User: What is the target, and where does the binder sit?

Model: The target is a lipoyl-binding domain-containing protein from Betaproteobacteria. The site consists mainly of strands and adjoining loops, where a 64-residue minibinder pairs its second strand with the target's backbone. All structures and effects described here are computed predictions, untested by experiment.

User: Here is the target sequence: MNNDKLLLTKDHIWIKPLEGNHIQVGVSDYAQDLLGDIVFIELKENEQISSGDPFGVIESVKTASDLVSPCDLKITRINSELLDNLTDVNDRPYESWICEVEALSSYETMSIDEYEKLVG

And the starting binder: QYLLFENTLVFFVDEDGKVLNVLSSVYRDEEYDEYIIEANDGPTYIVSAEDVEIEDGVIFVYLR

Modelled complex:
């Protein structure tokens, strides 16, 4: 994975650009560390989600957190292999895409360097 | 000029590392060695080709 193209939101979602208007999304290293051991992820697969609304919920042994949509989007593919092996979210968060989405509106992100300043 | 991409995210990177992910139509103007980026819900940008990186259909524009 080329981390030079990795983008992040203030809600700790990482974004890897794909072709066209498609992106892969996951949770940042900072987010998985705060959450602890991930035990469940729920995704809203059959609907269009508005910017600022959750496209899913990620649950750890300690707590649950919304996966906040950075834009208007629709989930196009889920990573069923990750959902069957959730420890990868903790161990390799930037390799652990949760879903692919079709971005339906414009949005703001930041580079990983800027993100690390924000959380560090 | 000719249409190169439509309904495509263009990633505008500023000097501070802020990145705008803009849903756009992208035109190539070879006469002036430029790209014309027409945001779906925003302005039109005209940028020099030297500031544009296209790799595997992913389009980055570096703002100076």

What happens in the first trial, with F11V and D16N in the binder?

Model: Predicted affinity increases, so this becomes the working design. On the binder's first strand, Phe11 lies against target Leu7 and Pro17, while the smaller Val11 touches only Pro17. Loop residue 16 grazes target Glu114 before and after. Elsewhere, binder Glu55 gains a salt bridge to target Lys5, and binder Asn21 shifts a hydrogen bond to the backbone of target Tyr107. Shedding bulk or a negative charge may help, but the effects cannot be separated.

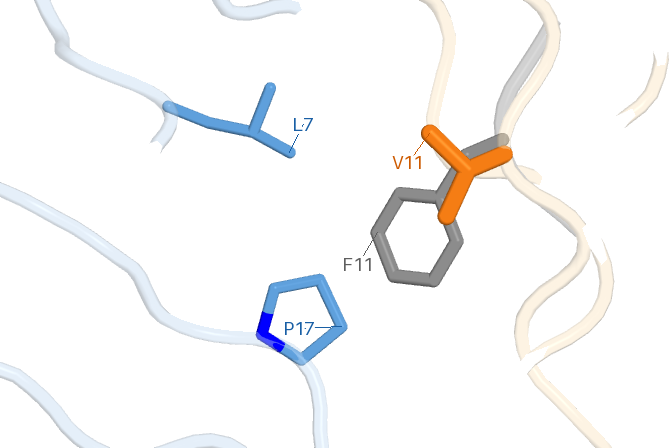
F11V near target Leu7 and Pro17, with the old side chain gray, the new one orange and target residues blue. Dashes in these pictures mark polar contacts in a single prediction; some don't hold up in repeat predictions, and the text doesn't count them.

User: What about K18R with N21S?

Model: This pair on the second strand is predicted to improve binding, and both changes carry forward. Arg18 preserves the salt bridge that lysine makes with target Glu108. Ser21 keeps the backbone pairing and packing with target Tyr107, but lacks asparagine's additional hydrogen bonds to Tyr107 and Thr109. These contacts do not explain the gain.

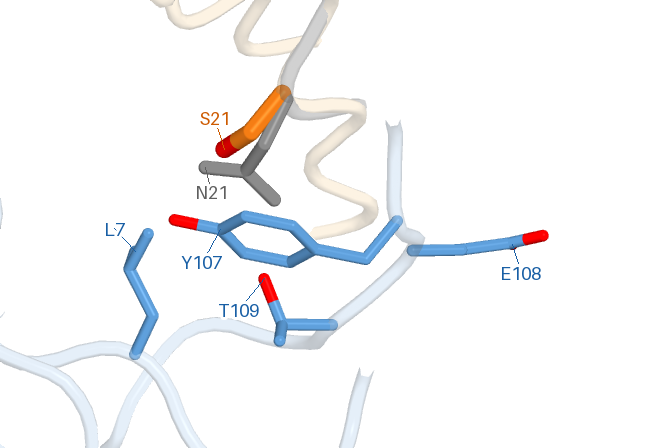
N21S beside target Tyr107, Glu108 and Thr109.

User: How does V19L fare?

Model: Predicted affinity decreases, and Val19 stays. Valine rests against target Leu7 and Met110 and pairs its backbone with Thr109. Leucine retains all this, reaches Ser111 and adds a hydrogen bond to Thr109, but binder Val11 loses touch with target Pro17. The longer side chain may nudge the neighboring strand away.

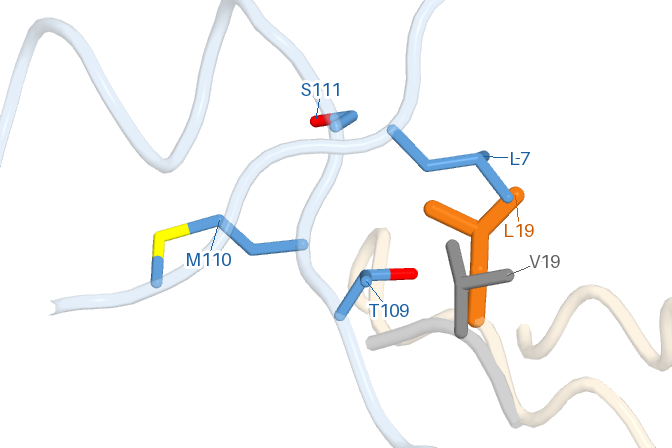
V19L among target Leu7, Thr109, Met110 and Ser111.

User: And V58Y?

Model: It is predicted to impair binding severely and is dropped. Val58, on the sixth strand, nestles against target Pro17 and Leu18. With tyrosine the binder has no reliable placement, perhaps because the ring is too large for that space.

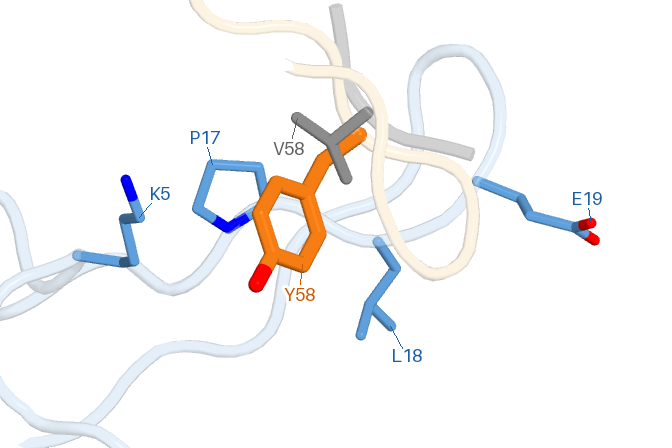
V58Y near target Pro17, Leu18 and Glu19.

User: What do L20V and V22Y do together?

Model: Predicted affinity falls sharply, so neither is kept. In the working design's second strand, Leu20 leans on target Glu108 and Val22 brushes Ser106. The variant's pose is too uncertain to show whether the shorter valine or the bulkier tyrosine is responsible.

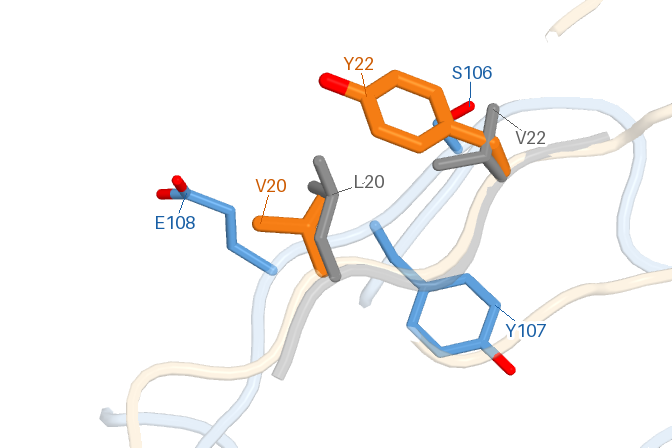
L20V and V22Y alongside target Ser106, Tyr107 and Glu108.

User: How about L9H?

Model: Predicted affinity decreases greatly, and Leu9 remains. This first-strand leucine bonds through its backbone to target Gly20 and fits against target Asn21, Ala103 and Tyr107. Histidine yields no dependable complex. A flat, polar ring probably replaces leucine's shape and hydrophobicity poorly.

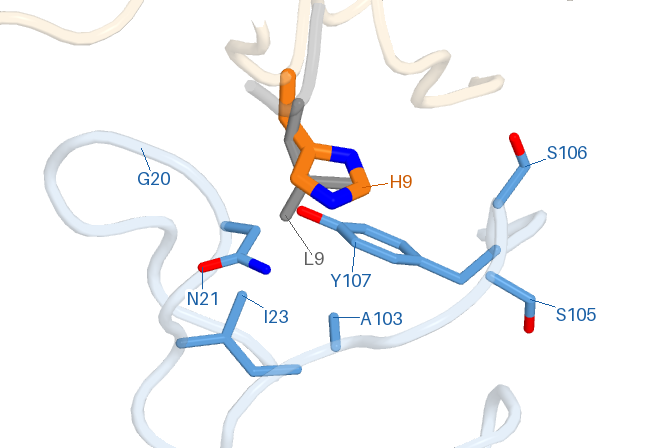
L9H near target Gly20, Asn21, Ala103 and Tyr107.

User: What follows from V19N with D56W?

Model: They are predicted to impair binding heavily and are discarded. Val19 offers a nonpolar surface to target Leu7 and Met110, whereas Asp56, in a loop, only skims target Glu19. No clear binding arrangement emerges. A polar amide at the nonpolar contact is a plausible cause, though tryptophan could contribute.

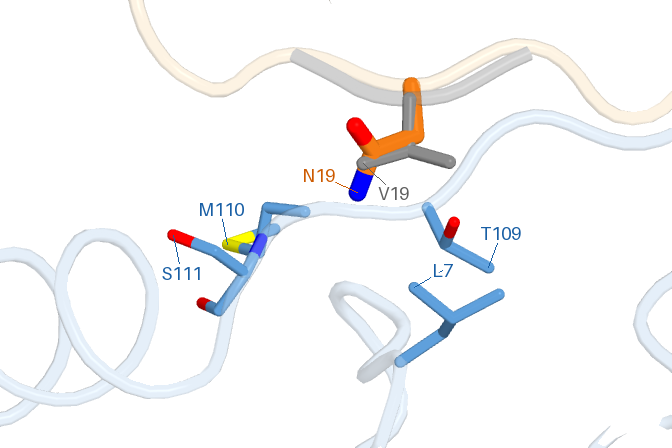
V19N near target Leu7, Thr109 and Met110.

User: And G17H with V58F?

Model: Predicted affinity drops steeply, leaving the working design as it is. Gly17 pairs its backbone with target Ser111, and Val58 meets Pro17 and Leu18. The variant cannot be positioned with confidence. Phenylalanine may crowd the site, as suspected for tyrosine, but adding a side chain at 17 could also disturb the strand pairing.

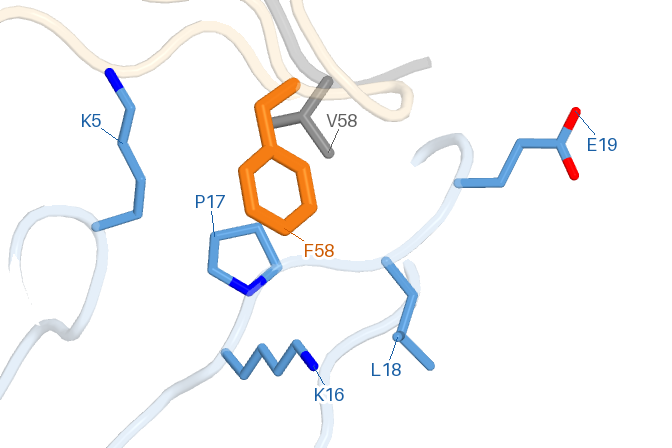
V58F near target Pro17, Leu18 and Glu19.

User: What does V11H do?

Model: It is predicted to improve binding greatly and joins the working design. Like valine, histidine sits against target Pro17. Meanwhile binder Val19 loses contact with target Met110, binder Leu20 with Glu108, and binder Leu23 gives up a hydrogen bond to Ser106. A compact, polar ring may suit the surroundings of the proline, but the contacts alone do not account for the gain.

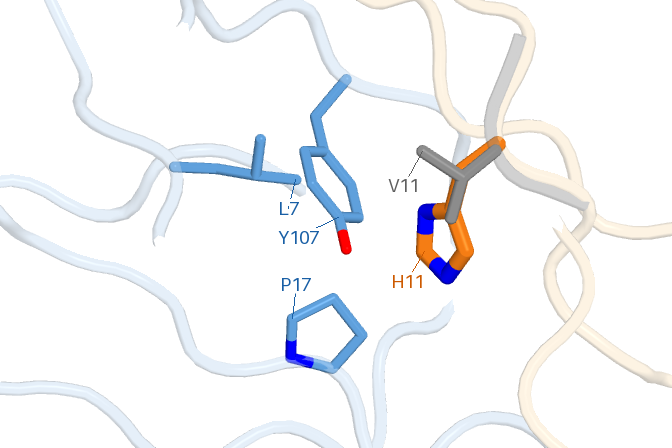
V11H near target Leu7, Pro17 and Tyr107.

User: What about L9I and V19T?

Model: Predicted affinity decreases, so both are set aside. The backbone bonds survive, but Ile9 misses leucine's contact with target Ala103, and Thr19 misses valine's with Leu7. Binder Leu23 also leaves target Leu104 and Ser105, while Arg18 picks up target Met110. Different branching at 9 and a hydroxyl at 19 may each loosen the nonpolar packing.

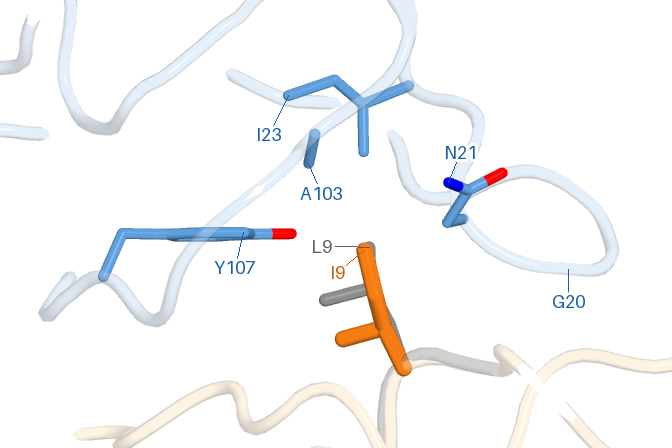
L9I near target Asn21, Ala103 and Tyr107.

User: How do H11F and N16D fare?

Model: Restoring these starting residues is predicted to impair binding substantially, and neither is retained. The working design has His11 on target Pro17 and Asn16 just reaching Glu114, while the variant has no trustworthy pose. Phenylalanine may fit less well, and aspartate may repel the glutamate.

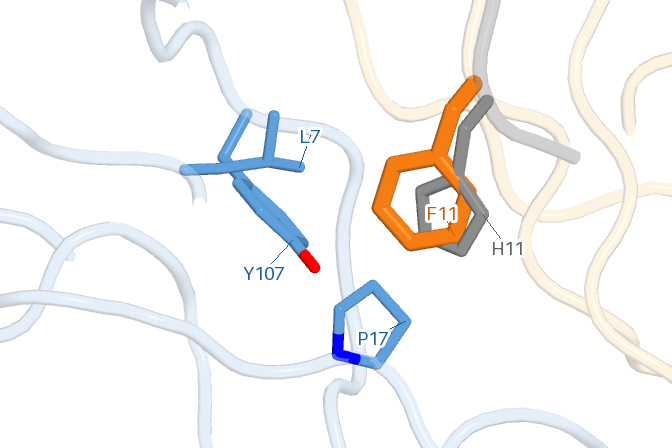
H11F near target Leu7, Pro17 and Tyr107.

User: And N16K with R64H?

Model: Predicted affinity is essentially unchanged, so the working design stands. Both are loop positions. Lys16, like asparagine, only grazes target Glu114, and neither residue at 64 holds a lasting contact. A positive charge at this fringe seems to offer little.

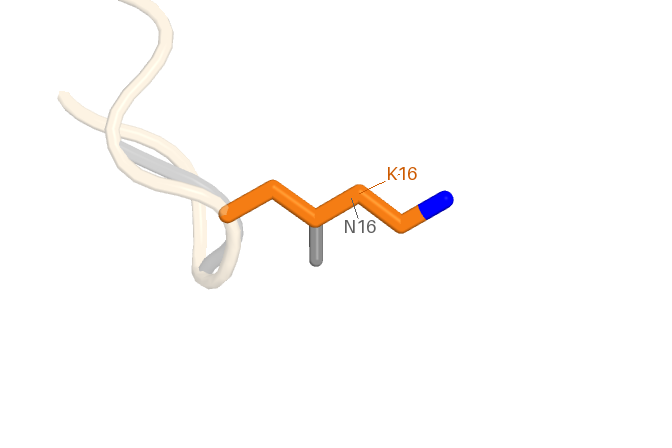
N16K, with no target residue close enough to be drawn.

User: What happens with H11F and S21N?

Model: Predicted affinity decreases sharply, and His11 and Ser21 stay. Phe11 adds target Leu7 to the Pro17 contact, and Asn21 adds hydrogen bonds to Tyr107 and Thr109. Binder Val19 and Leu23 regain hydrogen bonds to target Thr109 and Ser106, and Leu20 returns to Glu108. More contacts need not mean a better fit. Both trials containing H11F fare much worse, which points toward phenylalanine without isolating it.

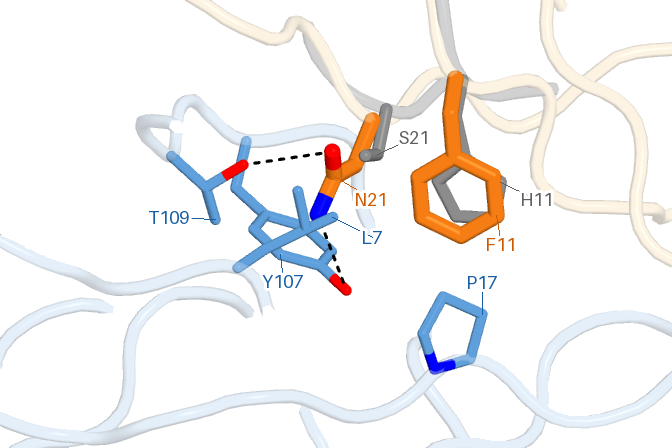
S21N and H11F near target Leu7, Pro17, Tyr107 and Thr109.

User: What does the charge reversal E53R do?

Model: It leaves predicted affinity about the same and is not adopted. Glu53, on the fifth strand, forms a salt bridge with target Lys5, while arginine finds no stable partner. That bridge apparently contributes little.

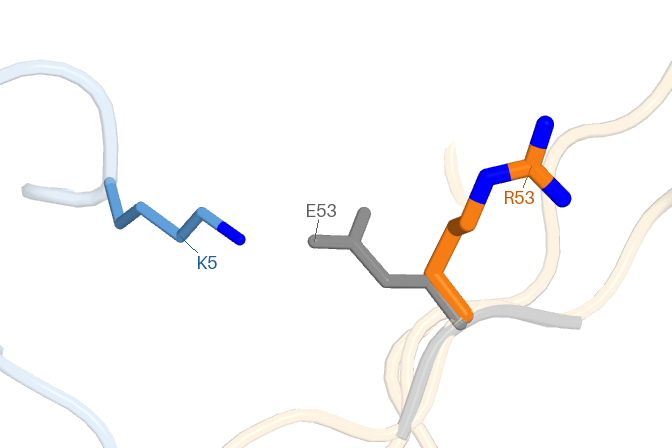
E53R near target Lys5.

User: How about L9R with F60D?

Model: The pair is predicted to impair binding severely and is rejected. Leu9 lies against target Asn21, Ala103 and Tyr107, and Phe60, on the sixth strand, lies along Lys5. No convincing complex is predicted. Both changes put charges in place of nonpolar packing, which may outweigh any attraction between aspartate and the lysine.

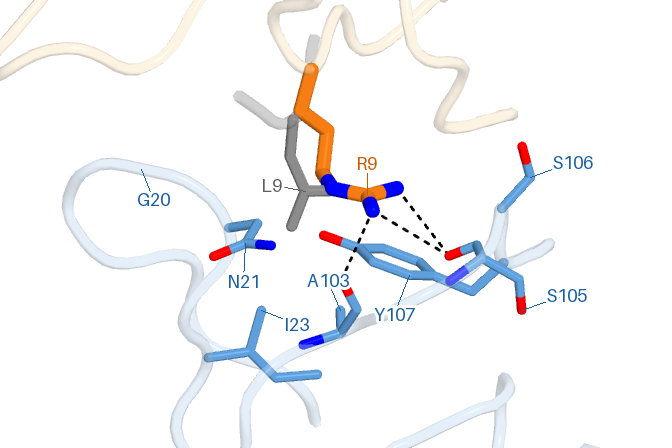
L9R near target Asn21, Ala103 and Tyr107.

User: And N7G with S21N?

Model: Predicted affinity decreases, so neither carries forward. Binder residue 7, on the first strand, only brushes target Gly20 and Asn21 in either form. Binder Asn21 adds hydrogen bonds to target Tyr107 and Thr109, and binder Val19 and Leu23 regain theirs to Thr109 and Ser106. The contacts do not explain the decline. Glycine may loosen the strand, or serine may simply fit better.

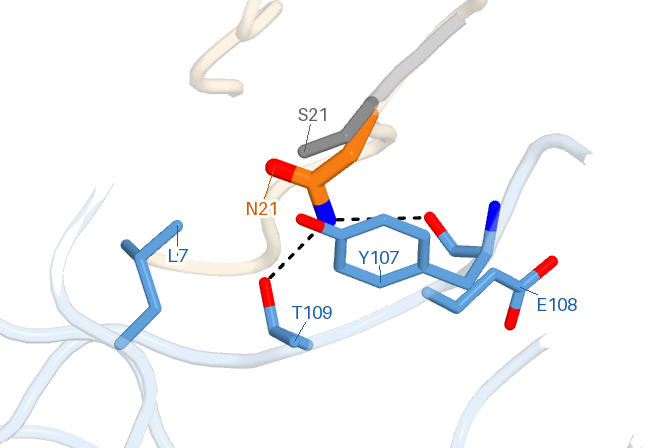
S21N beside target Tyr107, Glu108 and Thr109.

User: Which design is best overall?

Model: The one made by V11H, which differs from the start by F11H, D16N, K18R and N21S. Its predicted affinity is far higher, and its interface is modelled with confidence.

Its sequence is: QYLLFENTLVHFVDENGRVLSVLSSVYRDEEYDEYIIEANDGPTYIVSAEDVEIEDGVIFVYLR

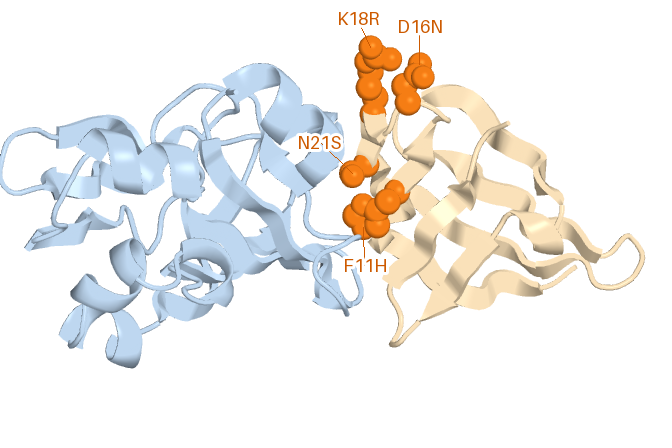
The final complex, with the target pale blue, the binder pale orange and side chains that differ from the start as orange spheres.

User: What does this target want from a binder?

Model: The predictions favor backbone pairing from binder Gly17, Val19 and Ser21 to target Ser111, Thr109 and Tyr107, and from Leu9 to Gly20. Around that, they favor closely fitted aliphatic side chains: leucine at 9 against target Ala103 and Tyr107, valine at 19 against Leu7, and valine at 58 against Pro17 and Leu18. Histidine is the best residue tried at 11, beside target Pro17. Serine seems preferable to asparagine at 21, though it is never changed alone. Binder Thr8, Leu23 and Phe60 add packing, but their individual worth is untested.

The predictions argue against aromatic rings at 58, phenylalanine at 11, polar or charged residues at 9, and longer or polar ones at 19, with some of that evidence coming from paired changes. They give little reward for extra hydrogen bonds or peripheral salt bridges alone.